Biochemist: How does a small helical binder grip a surface that sets greasy side chains beside positively charged ones? The target is a bacterial methylamine utilisation protein MauE domain-containing protein.

Target sequence: MQRESVTPRPSQKHALRLAALLLGAGTMHFAAPKFFDSTVPTQLPGDARTYTYVSGVAELAIGTALAVPRTRRLGGGLAALLFVAVFPANINMAADWLKSPKTTTVQKTGALLRLPLQIPLVTEALKARRHA

Starting minibinder, 94 residues: SQALIIMQARRAEFVAAAQRLNELLDRLEEAEEAGDEEAIEELEEEIVAQLGRFPAANYNLGRAIVDYVEEQGGTNDDAIILLLENMGPYYFGQ

Co-folded model of the target and the binder:
């Protein structure tokens, strides 16, 4: 006879850690905007600073949604969409860094390692949504 | 230099804030495993409050790192490296 399992409460630790990441990264867009301006693809229309500030606001909003239990499910979904939406820009940035004579071998290696780490960010966001 | 001294102070503040957040998250996970609903509610309230304070610590360290790199004549890439070294372990569960 198989006993019906009681579904344990899923850990909220990962959702709240992701909230801290987004709140921190979003805040950094306003503390050091030049740093983020350099990651905006030059092919995009408009000023890089505008993209930096808009994405910072989005990250703060999504991080807040993840922090609050009532909105955590929505926050996880929005975070997953954000990470998917920015992946093409991250590919272009890595390509630019690999081509640049000004970037060091360590920086080029870091750029290449960053791309596979985007996948865990998406899966962690979807996990946060499922466990909310 | 003054920029270095400021950066070191801001790093200590960020580390303390990040360690407190991680301690609260560990306690939440333990309460969740034990099914202690009262502890869960109290810890989530405390964690939300801590998340509200965390952005200021992050902003202050980020500004201090940028200011230090600029004082030393460094580049954006130097600032990126220092940001990752000083903040990364606490965001990626180290």
């Amino acid at each position: 006879m198989q006993r019906e399992s009681v579904t344990p409460r899923p850990s909220q630790k990962h959702a709240l850690r992701l909230a801290a990441l987004l709140l921190g990264a979003g805040t950094m867009h306003f503390a050091a905007p030049k740093f983020f301006d350099s990651t905006v693809p030059t092919q995009l229309p408009g000023d890089a600073r505008t993209y930096t500030y808009v994405s910072g606001v989005a990250e703060l909003a999504i991080g807040t949604a993840l922090a609050v239990p009532r909105t955590r499910r929505l926050g996880g979904g929005l975070a997953a969409l954000l990470f998917v939406a920015v992946f093409p820009a991250n590919i272009n940035m890595a390509a630019d860094w690999l081509k640049s004579p000004k970037t060091t071998t360590v920086q080029k290696t870091g750029a290449l390692l960053r791309l596979p780490l985007q996948i865990p960010l998406v899966t962690e966001a979807l996990k946060a949504r499922r466990h909310a | 230099s003054q920029a270095l001294i400021i950066m070191q102070a801001r790093r200590a503040e960020f580390v303390a804030a990040a360690q407190r957040l991680n301690e609260l998250l560990d306690r939440l996970e333990e309460a969740e495993e034990a099914g202690d609903e009262e502890a869960i509610e109290e810890l989530e309230e405390e964690i939300v409050a801590q998340l509200g304070r965390f952005p200021a610590a992050n902003y202050n360290l980020g500004r201090a790192i940028v200011d230090y790199v600029e004082e030393q004549g460094g580049t954006n890439d130097d600032a990126i490296i220092l940001l990752l070294e000083n903040m990364g372990p606490y965001y990626f569960g180290q």

Structural biologist: It has to bury nonpolar surface without stranding charges away from water or a partner. All the structures and binding changes here are computed predictions, not measurements.

Biochemist: What happens with Arg63→Phe and Asn76→Val in the starting binder?

Structural biologist: The pair is predicted to be strongly deleterious. Arg63 originally hydrogen-bonds to the backbone of target Ala31, and Asn76 rests against target Phe35. Both replacements lack polar side-chain groups, but this design cannot be placed reliably on the target, and neither swap can be blamed alone.

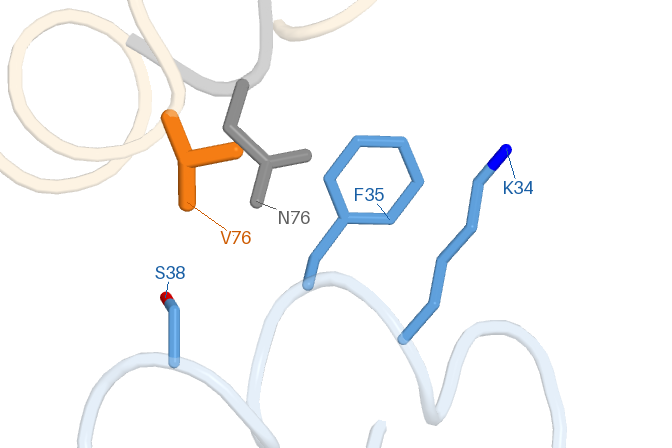
Asn76→Val, with the old side chain gray, the new one orange, and target Lys34, Phe35 and Ser38 blue. Here and below, any dashes link polar atoms that lie close in one sampled model; the text counts only contacts that most of the models share.

Biochemist: What about reversing a charge with Arg53→Glu?

Structural biologist: That is predicted to be neutral. Neither side chain at this helix 2 position makes lasting contact with the target.

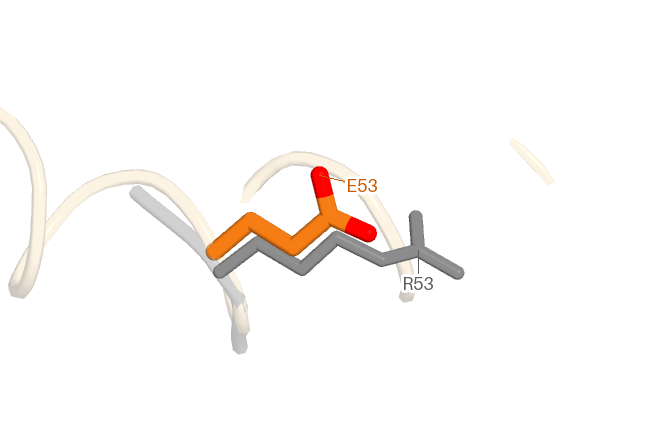
Arg53→Glu, with no target residue near enough to draw.

Biochemist: And Glu44→Ile, on the same helix?

Structural biologist: The modelled interface deteriorates. Glu44 forms salt bridges with target Arg9 and Arg72, whereas isoleucine finds no steady partner. Binder Glu32 also loses its bridge to Arg9, although binder Glu37 gains one. A hydrocarbon probably suits this charged patch poorly.

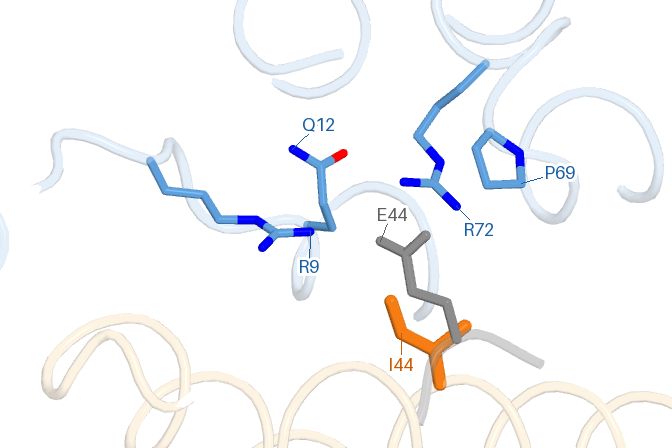
Glu44→Ile beside target Arg9, Gln12, Pro69 and Arg72.

Biochemist: How does Gly62→Thr fare?

Structural biologist: It is expected to help, and this design replaces the start as the running best. Glycine in helix 2 only grazes target Met28, while threonine packs against target Ala31. Filling that space plausibly outweighs the lost hydrogen bond from binder Asn58 to the backbone of target Gly24.

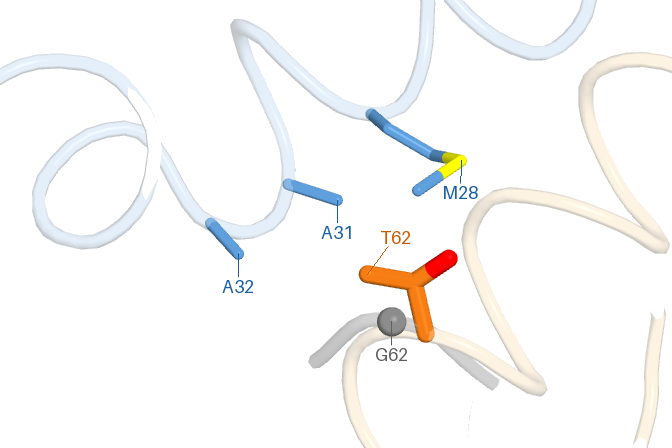
Gly62→Thr near target Met28, Ala31 and Ala32.

Biochemist: With Thr62 in place, what does Leu83→Met do?

Structural biologist: The calculation is indifferent. Leucine in helix 3 touches target Met28; flexible methionine also reaches target Phe35, and binder Met87 joins in against Met28. The extra contacts bring no predicted gain, so leucine stays.

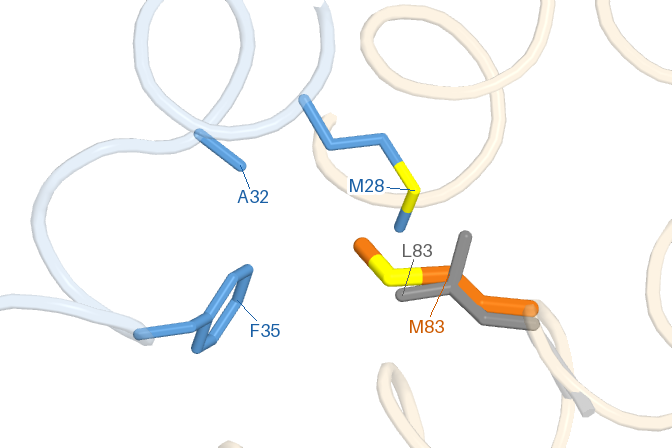
Leu83→Met with target Met28, Ala32 and Phe35.

Biochemist: What of Thr62→Ile together with Ile80→Ala?

Structural biologist: The modelled interface holds level, and neither is kept. Ile62 adds target Met28 to the Ala31 contact, while the smaller Ala80 still meets target Phe35. A gain could be masking a loss, but this design cannot separate them.

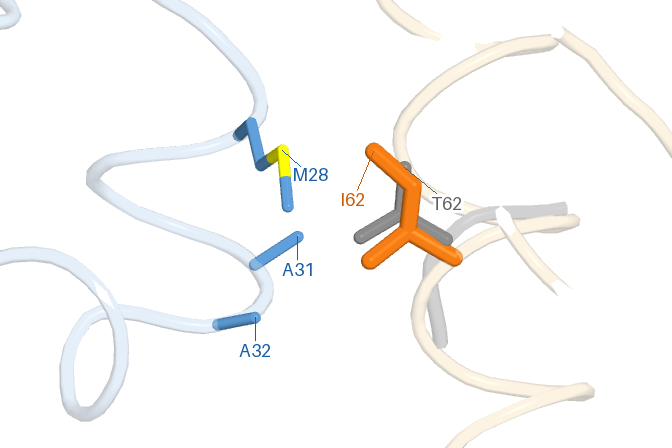
Thr62→Ile facing target Met28, Ala31 and Ala32.

Biochemist: Suppose Ile80→Ala comes with Leu83→Met instead?

Structural biologist: Again the prediction is neutral, leaving the running best unchanged. The two positions keep their respective contacts with target Phe35 and Met28, though binder Glu44 loses its bridge to target Arg72. This nonpolar patch appears to accept side chains of different sizes.

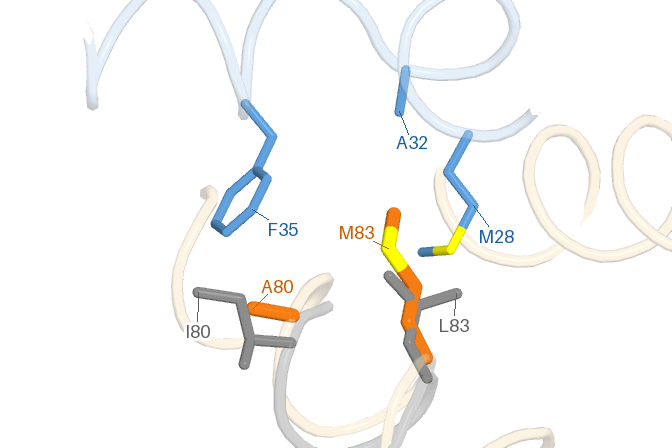
Leu83→Met and Ile80→Ala alongside target Met28, Ala32 and Phe35.

Biochemist: What if Glu44→Gln and Asp77→Gly remove two negative charges?

Structural biologist: Together they are expected neither to help nor to hurt, and are not carried forward. Gln44 replaces the salt bridges with hydrogen bonds to target Arg72 and the Ala67 backbone, and lies against target Pro69. Gly77 gives up aspartate's hydrogen bond to target Thr104. Unlike isoleucine, glutamine preserves polar pairing at position 44, which may explain the tolerance.

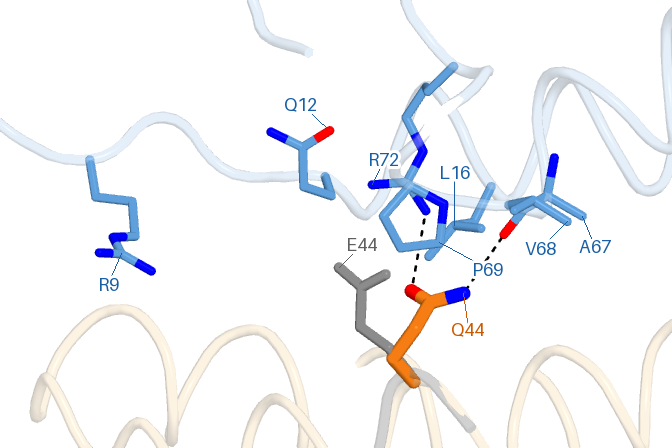
Glu44→Gln among target Arg9, Ala67, Pro69 and Arg72.

Biochemist: On helix 1, how about Asp26→Trp?

Structural biologist: No real change is predicted, so aspartate remains. Its salt bridge to target Lys13 disappears in this design, and tryptophan makes no persistent contact. Binder Glu29 also pairs with that lysine, perhaps making the bridge dispensable.

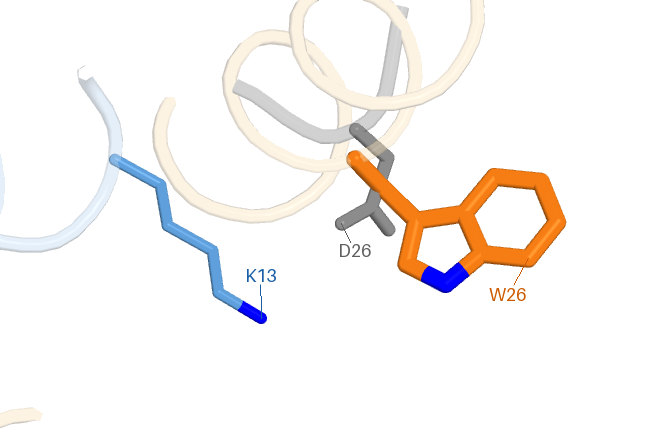
Asp26→Trp next to target Lys13.

Biochemist: What comes of Pro55→Ala with Ala79→Leu?

Structural biologist: The modelled interface improves greatly, and both swaps enter the running best. Position 55 only skims target Leu23 and Thr27, before and after. Leu79 just brushes target Ala32 and Phe35, where alanine had no steady contact. Elsewhere, binder Asn58 gains hydrogen bonds to target Thr27 and the Gly24 backbone, while binder Leu83, Tyr91 and Phe92 lose some packing.

The direct contacts hardly explain so large an effect. Proline lacks a backbone amide hydrogen and strains helices, so alanine may let helix 2 sit better, but Leu79 could contribute too.

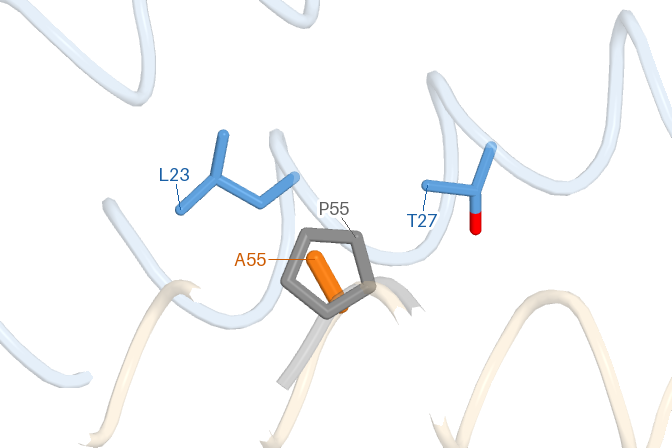
Pro55→Ala opposite target Leu23 and Thr27.

Biochemist: On that background, what does Glu44→Gln do alone?

Structural biologist: It is predicted to be neutral, and glutamate stays. Glutamine keeps the contact with target Pro69 and trades the salt bridges for a hydrogen bond to target Arg72. Binder Glu37 picks up target Arg9, possibly compensating.

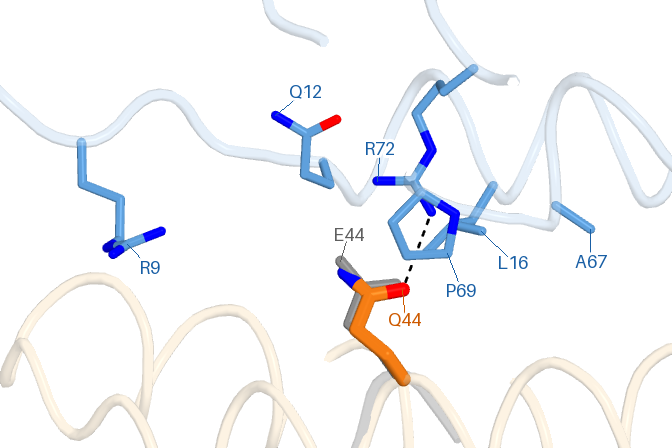
Glu44→Gln with target Arg9, Pro69 and Arg72 nearby.

Biochemist: And Tyr59→Met?

Structural biologist: The calculation favors neither, so tyrosine is retained. From helix 2, its ring covers target Thr27, Phe30 and Ala31. Methionine keeps the first two, suggesting that a flexible nonpolar chain can do much the same job.

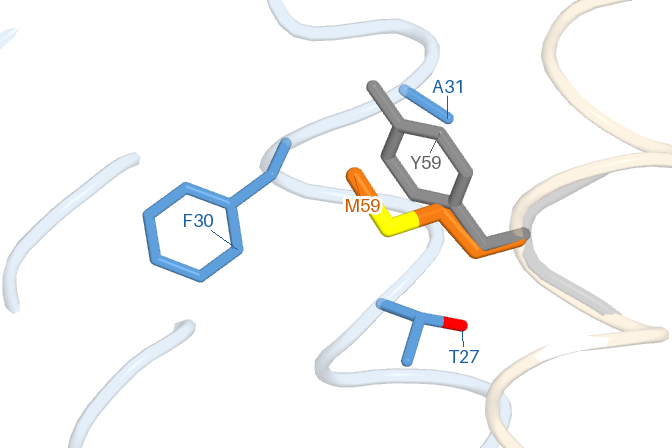
Tyr59→Met by target Thr27, Phe30 and Ala31.

Biochemist: What about adding acids through Ile40→Glu and Asn76→Glu?

Structural biologist: Predicted binding is about the same, and neither is adopted. Glu40 forms salt bridges with target Arg3 and Arg9, where isoleucine merely grazed Arg9. Glu76 loosens asparagine's contact with target Phe35. The effects may cancel, or both may be small.

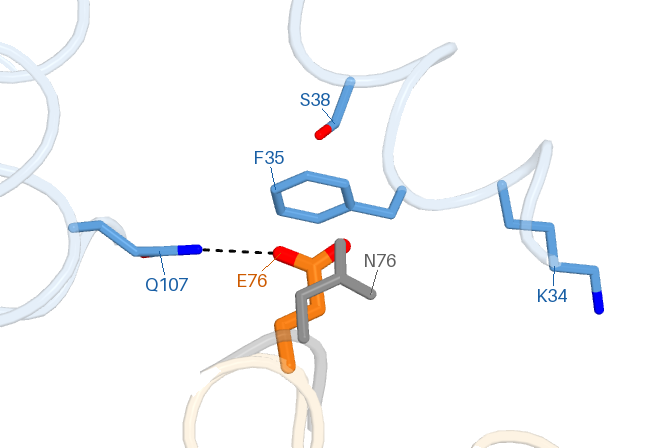
Asn76→Glu near target Lys34, Phe35, Ser38 and Gln107.

Biochemist: How does Val48→Thr compare?

Structural biologist: It comes out neutral in the calculation, and valine stays. Valine in helix 2 lightly touches target Ala67 and Val68, while the similarly shaped threonine hydrogen-bonds to the Ala67 backbone. That bond may only repay the cost of taking a hydroxyl out of water.

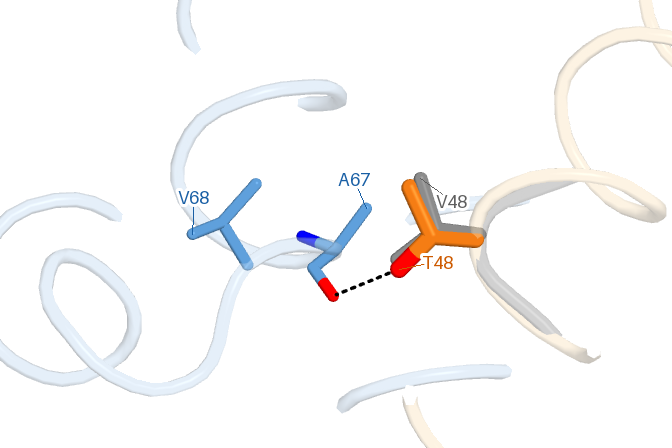
Val48→Thr beside target Ala67 and Val68.

Biochemist: And Leu51→Glu combined with Asn76→Glu?

Structural biologist: That design is disfavored by the calculation and set aside. Leu51 nestles against target Ala20, Leu23 and Ala67, where glutamate makes only glancing contact. Position 76 loses target Phe35, and binder Asn58 loses its bond to target Thr27. Since Glu76 was tolerated alongside Glu40, a charge in leucine's nonpolar seat is the likelier cause, though it is not isolated.

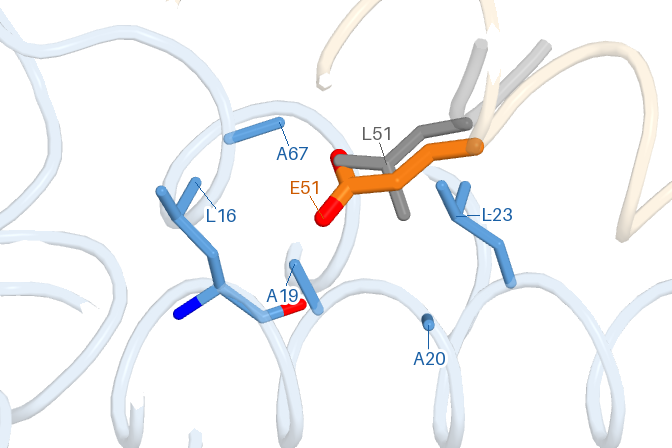
Leu51→Glu amid target Leu16, Ala19, Ala20, Leu23 and Ala67.

Biochemist: What happens with Tyr59→Leu and Leu79→Ile?

Structural biologist: The modelled interface is about as good as before, and the running best stands. Leu59 retains only target Thr27 among tyrosine's partners, and Ile79 loses the faint touch on target Ala32 and Phe35. Those lost contacts seem to matter little.

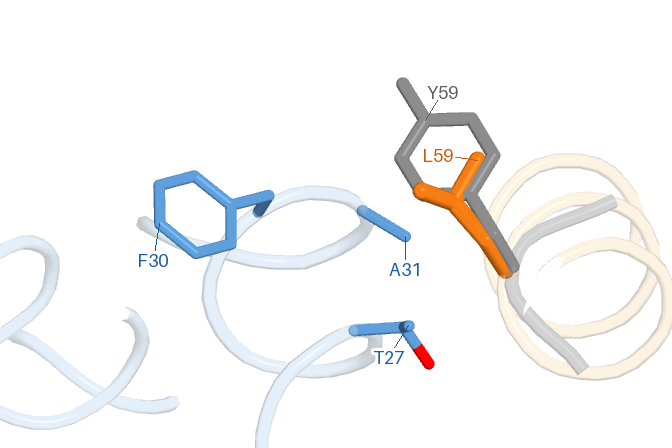
Tyr59→Leu with target Thr27, Phe30 and Ala31.

Biochemist: Which design is best overall?

Structural biologist: The one carrying Gly62→Thr, Pro55→Ala and Ala79→Leu. The calculation strongly favors it over the start, and its interface is confidently predicted.

Its sequence: SQALIIMQARRAEFVAAAQRLNELLDRLEEAEEAGDEEAIEELEEEIVAQLGRFAAANYNLTRAIVDYVEEQGGTNDDLIILLLENMGPYYFGQ

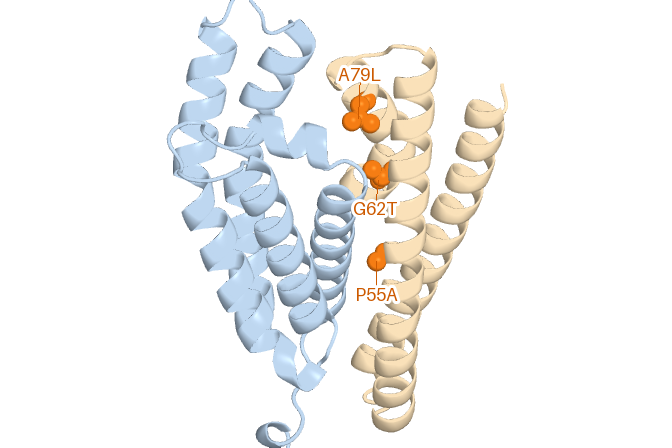
The whole complex, with the target pale blue, the binder pale orange, and the changed side chains Ala55, Thr62 and Leu79 as orange spheres.

Biochemist: So what does this target want from a binder?

Structural biologist: The predictions favor a helix laid along the target's nonpolar stretch from Ala20 to Ala31. On the binder, that means a hydrophobic side chain at 51, tyrosine or a sizeable nonpolar residue at 59, and a packing side chain such as threonine at 62, with Asn58 and Arg63 hydrogen-bonding to the target backbone. Ala55 and Leu79 are favored as a pair.

Binder position 44 does best with a polar partner for the target's arginines, either glutamate or glutamine. Helix 3 covers target Met28 and Phe35, with some latitude at 80 and 83.

The predictions argue against isoleucine at 44, glycine at 62, and making 63 and 76 hydrophobic together; less certainly, they disfavor a negative charge at 51 and proline at 55. An extra salt bridge or hydrogen bond is no guarantee of better predicted binding.